# Side-chain swaps in a minibinder for an Acinetobacter protein

The target is the probable Fe(2+)-trafficking protein of Acinetobacter baumannii: MSRQVFCRKYQMEMEGLDFAPFPGAKGQEFFENVSKQAWQEWLQHQTTLINEKRLNVFEPEAKKFLEEQREKFFNNDESVEKAEGWKPE

The starting binder has 79 residues: GPEDKITNAEAMAIMEEIKEVVRPLKDYLDQFELIREIRILWREKAKRRGSKYKKELTDDEADSILVGILEELEEEAND

This is the structural model for those sequences.
């Protein structure tokens, strides 16, 4: 039986992540509040954004941009940057 | 044990160990090299802890860990 979480993005009980997606308190927050499916969709979106905008993740501005986009994605904010091929449902 | 999964506590501990390896390497390695190192370190550290978790990190999962580590390292430097 898989661990269930109330997914912040889809607002329903869904299969949770096997472990936090990154270290620290922010990672633990996602582990507790985001489904595996929603996180996988974010990862696909993040990779697309990095490639399309040629982001260097070592640059502070790129890190800030990606953090802001992640927040918008999980808040279902319509201002989240749209990447070709990405379709929220 | 009765499950073939890594626990969240074990995963978090491994990621903290990986952060300490990445701390000096980020000055010498690019993103692709660091992602590769993270995948290798994950496998080695999970094995050392006796974990039965056999799933390799994908490149996307390793990238997520890298980004999170870099965020923490930047916050520590700006303290």
């Amino acid at each position: 039986m898989s661990r269930q979480v109330f997914c912040r993005k889809y607002q329903m009980e869904m299969e949770g992540l096997d472990f936090a997606p990154f270290p620290g308190a922010k990672g633990q927050e996602f582990f507790e509040n985001v489904s595996k499916q929603a996180w996988q969709e974010w990862l696909q979106h993040q990779t697309t954004l990095i490639n399309e905008k040629r982001l260097n993740v070592f640059e502070p501005e790129a890190k800030k941009f990606l953090e802001e986009q992640r927040e918008k994605f999980f808040n279902n904010d319509e201002s989240v940057e749209k990447a070709e091929g990405w379709k929220p449902e | 044990g009765p499950e073939d999964k890594i626990t969240n506590a074990e995963a978090m501990a491994i990621m903290e160990e990986i952060k300490e390896v990445v701390r000096p390497l980020k000055d010498y390695l690019d993103q692709f090299e660091l992602i590769r190192e993270i995948r290798i370190l994950w496998r080695e550290k999970a094995k050392r802890r006796g974990s039965k978790y056999k799933k390799e990190l994908t490149d996307d999962e390793a990238d997520s860990i890298l980004v999170g580590i870099l965020e923490e390292l930047e916050e520590e430097a700006n303290d």

The binder's first helix lies along a target loop running from F19 to G24. Its second and third helices reach another target loop at V57 and F58, and the third also meets target helix residues L43, T47 and K63.

All structures and outcomes here are computed, not measured, so read every binding effect as a prediction. Each step is compared with the parent, the best design so far.

## I6R, N8W and W42M

Would I6R, N8W and W42M strengthen predicted binding? No, it weakens sharply. All three original side chains touch target F19, and binder N8 hydrogen-bonds to target Q28 and the A20 backbone. The variant has no reliable pose, so damage to this cluster is only an inference.

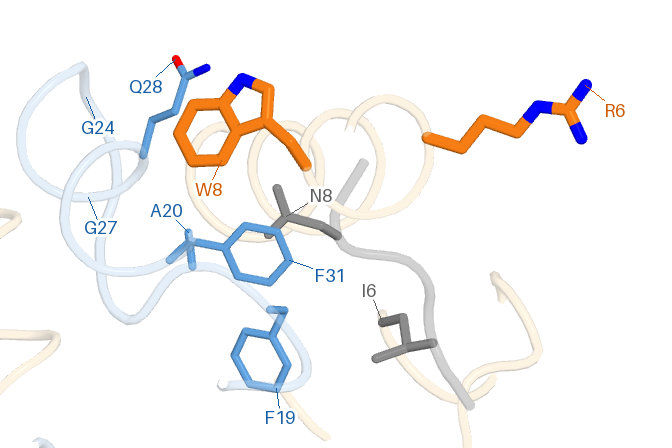
N8W and I6R near target F19, A20, Q28 and F31, with old side chains gray, new ones orange and target residues blue. Only one of the repeated predictions is pictured each time, with dashes for its possible hydrogen bonds; the text counts only contacts that most of the models share.

## Q31M, W42L and E71T

Is a colleague right to expect poorer binding from Q31M, W42L and E71T? Yes, far poorer in the prediction. Methionine adds contact with target F58, and threonine removes a like charge near target E67. However, the smaller L42 loses target F19, which may outweigh both.

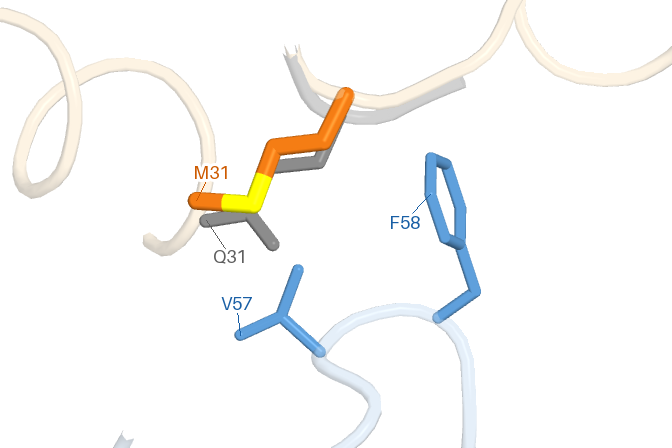
Q31M beside target V57 and F58.

## N8L and S64I

Suppose N8L and S64I were present: would modelled binding suffer? Yes, severely, and no dependable pose emerges. Neither new side chain can hydrogen-bond, so the bonds from binder N8, and from S64 to the target's P21 backbone, are presumably lost.

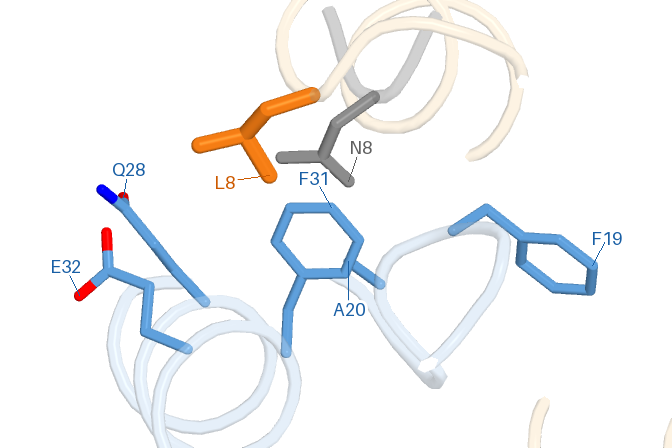
N8L near target F19, A20, Q28 and F31.

## M15I, D60L and E74W

Do M15I, D60L and E74W enhance predicted affinity, reduce it or leave it alone? They reduce it. Binder I15 keeps target P23 but loses A20 and F22. The hydrogen bond to target T47 and the salt bridge to target K63 also disappear, and the pose shifts, leaving several possible causes.

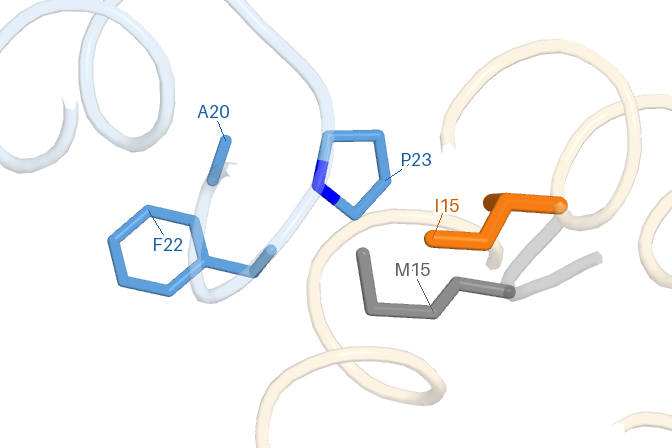
M15I beside target A20, F22 and P23.

## D60A and E72L

Are D60A and E72L a gain, a loss or neutral for computed binding? A gain, and this becomes the parent. Binder L72 trades a hydrogen bond to the target's G24 backbone for nonpolar contact across P23 and G24, plausibly a good match for the proline ring. Binder A60 still touches target L43, though the T47 bond is gone.

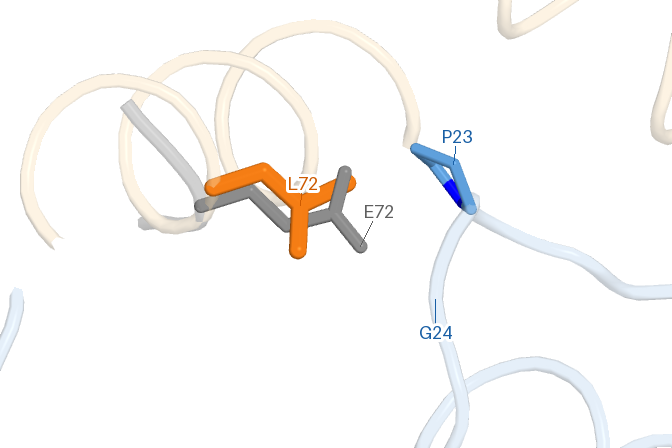
E72L beside target P23 and G24.

## N8M and L34I

If the binder carried N8M and L34I, would predicted binding tighten? No, it weakens instead. Binder I34 still meets target F58. M8 rests against target F19, A20 and F31 but loses asparagine's hydrogen bonds, suggesting that filling this spot is not enough.

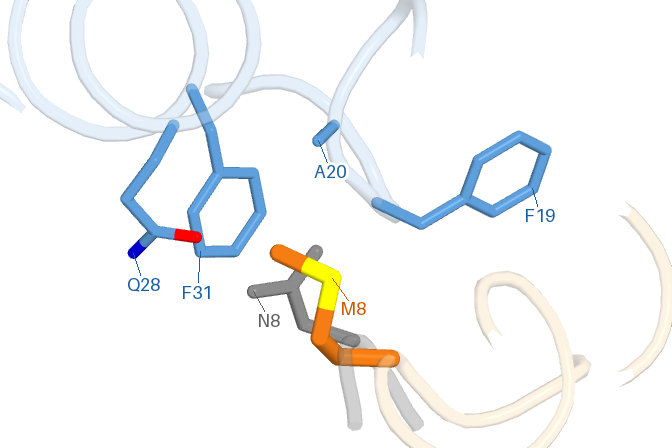
N8M among target F19, A20, Q28 and F31.

## M15I, Q31M and G68M

Is it true that M15I, Q31M and G68M weaken modelled binding? Yes, greatly. In the parent, G68 sits at the edge of target F22 and P23, which binder M15 also touches. Methionine at 68 might crowd that space, but there is no trustworthy pose to check.

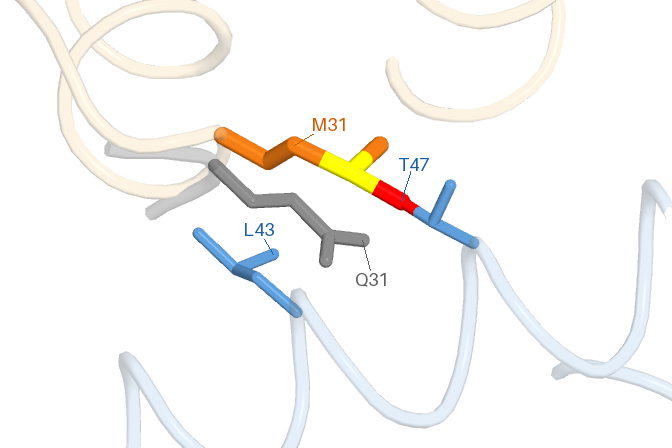
Q31M near target L43 and T47, with the old binder laid onto the new pose.

## L34M, V67I and E74D

Suppose the binder had L34M, V67I and E74D: would it be a poorer binder? No, a better one by prediction, and all three carry forward. They keep their respective target partners, F58, V57 and K63, while binder L70 gains contact with K63. Slightly more bulk at 67 and a shorter acid at 74 may refine the fit, though no swap is tested alone.

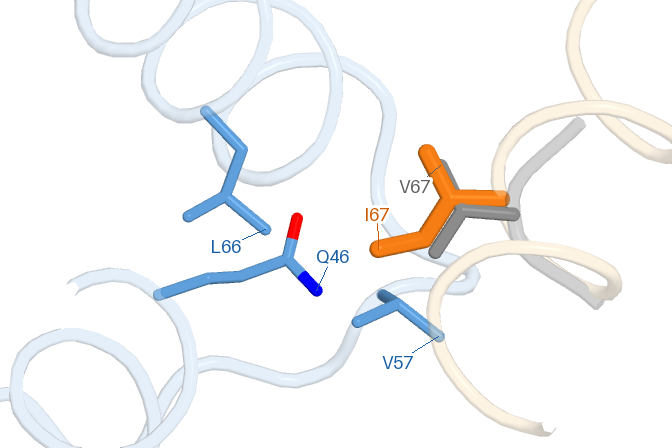
V67I among target Q46, V57 and L66.

## M12T, A60W and S64Y

Are M12T, A60W and S64Y affinity-enhancing, affinity-reducing or neutral? Strongly reducing, in the prediction. Binder Y64 reaches target P21, W39 and L43, but T12 largely loses target A20 and P23, and W60 leaves target L43. The large rings may not fit without disturbing their neighbors.

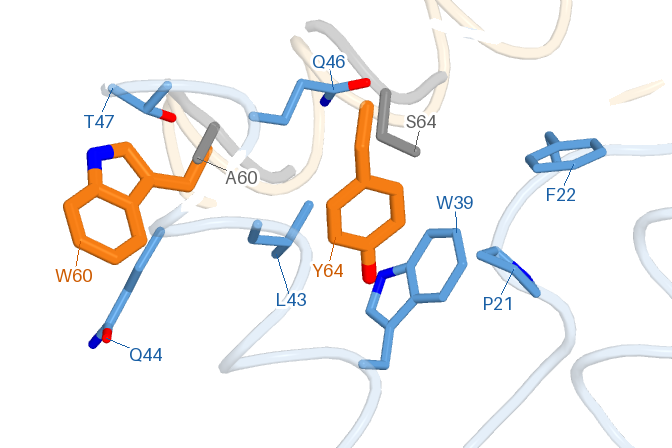
S64Y and A60W near target P21, W39, L43 and Q44.

## A11W, D63H and S64V

Do A11W, D63H and S64V count as a gain, a loss or neutral? A predicted loss. Binder H63 and V64 add contacts, including target I50 and W39 respectively, and W11 keeps target F19. Yet binder N8 loses F19 and M12 loses target A20, hinting that added bulk unsettles the first helix.

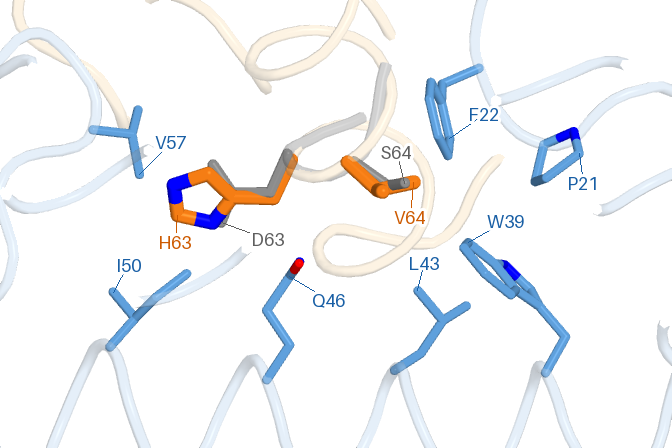
S64V and D63H near target F22, W39, L43, I50 and V57.

## M15L, D30T and S64G

Would M15L, D30T and S64G make computed binding stronger? Yes, slightly, giving a new parent. Binder L15 retains target F22 and P23, while T30, like the aspartate before it, only grazes target F58. Glycine may ease the fit near target P21, but the contacts offer no clear explanation.

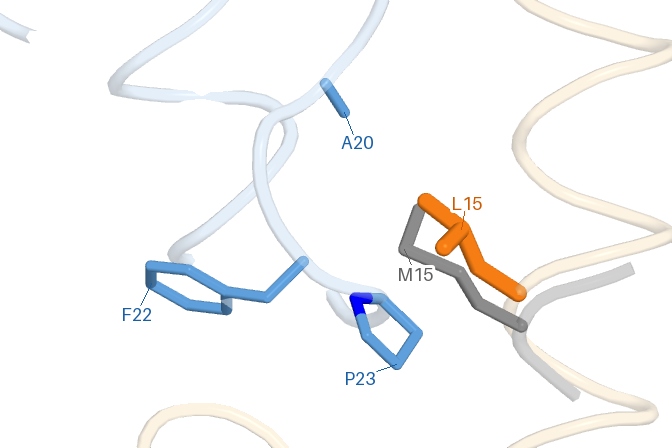
M15L beside target A20, F22 and P23.

## T30S, W42F and D63M

Would a colleague be right that T30S, W42F and D63M impair binding? No, predicted binding is comparable, and the parent stays. Binder F42 preserves aromatic contact with target F19, and S30 remains peripheral. M63 reaches target I50 and V57, perhaps offset by losses elsewhere, such as binder A60 leaving target L43.

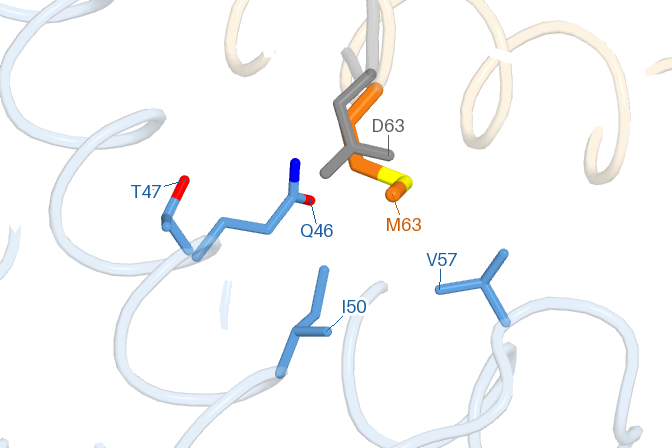
D63M near target Q46, T47, I50 and V57.

## M12Q, K26I and L72E

Suppose M12Q, K26I and L72E were present: would predicted binding be poorer? Yes, it would. Binder I26 maintains contact with target F58, but Q12 and E72 only skim target P23 and G24. This loop seems to prefer the nonpolar cover of methionine and leucine.

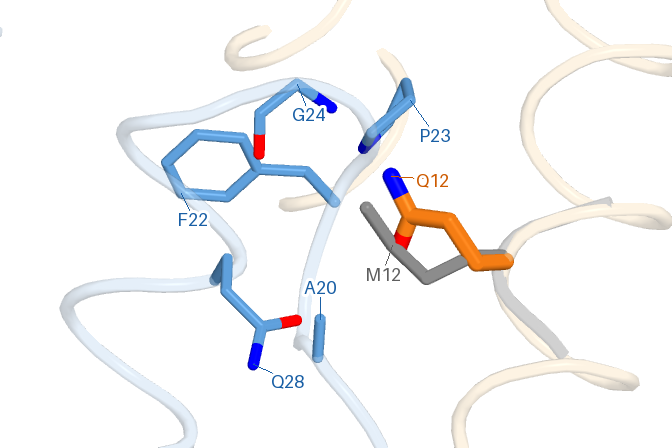
M12Q near target A20, F22, P23 and G24.

## E16D, K55P and D63M

Do E16D, K55P and D63M raise modelled affinity, lower it or prove neutral? They are neutral and are not kept. Binder P55 gives up a salt bridge to target D18, and D16 mostly loses target P23. M63 again meets target I50 and V57, possibly compensating.

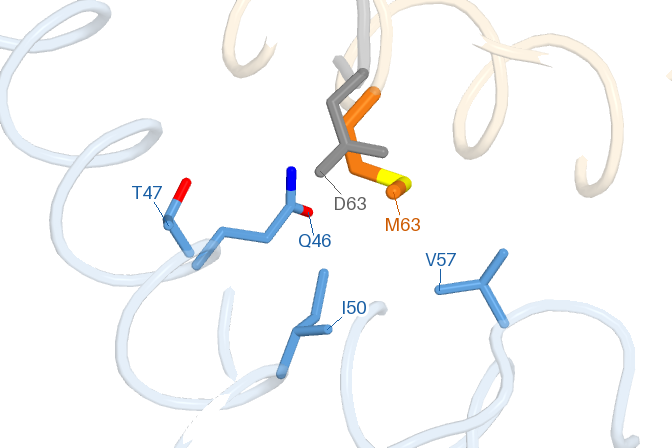
D63M beside target Q46, T47, I50 and V57.

## E3G and E16D

Are E3G and E16D a gain, a loss or neutral for predicted binding? Neutral, so the parent stands. Binder position 3 has no lasting target contact either way, and shortening E16 loosens a contact with target P23 that appears dispensable.

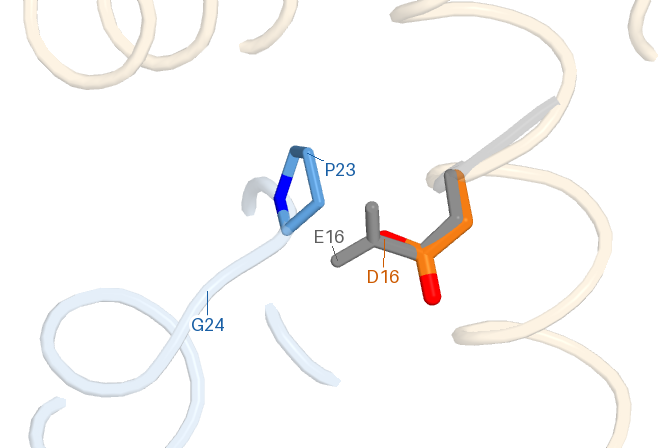
E16D near target P23 and G24.

## E16D and A46K

With E16D and A46K, would computed binding get stronger? No, it stays about the same, and neither is kept. Binder D16 again only brushes target P23, while neither alanine nor lysine at 46 steadily engages the target.

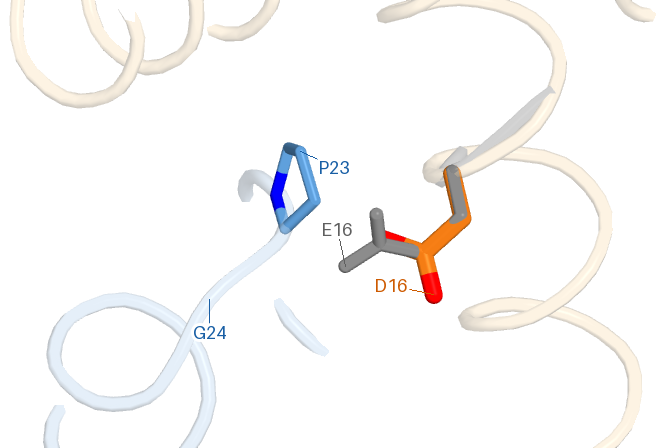
E16D beside target P23 and G24.

## The resulting design

The best design comes from step 11 and is predicted to bind far better than the start. It carries M15L, D30T, L34M, D60A, S64G, V67I, E72L and E74D.

Its sequence is: GPEDKITNAEAMAILEEIKEVVRPLKDYLTQFEMIREIRILWREKAKRRGSKYKKELTDAEADGILIGILELLDEEAND

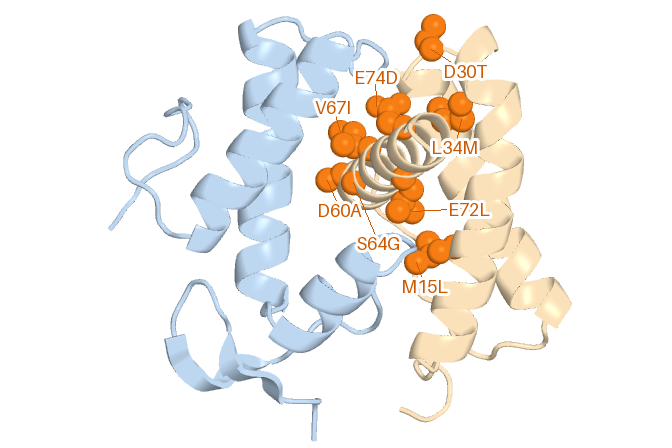
The final complex, with the target pale blue, the binder pale orange and side chains that differ from the start as orange spheres.

## What this target wants

Because the swaps come in groups, preferences at single positions are inferences. The predictions favor nonpolar cover for the target's F19 to G24 loop: binder I6, A11, Y53 and an aromatic residue at 42 around F19, and binder M12, L15, I69 and L72 around P23. They also favor asparagine at binder position 8, hydrogen-bonded to target Q28 and the A20 backbone.

Across the site, the favored design sets hydrophobic I67 and L70 against the target's V57 and F58 patch, and an acid at 74 beside target K63. Binder positions 60 and 64 do best small.

The predictions argue against replacing binder N8, putting polar residues at 12 or 72, using isoleucine at 15, or adding bulk at 60, 64 or 68. New contacts elsewhere seem to count for little when the hold on the target's F19 to G24 loop suffers.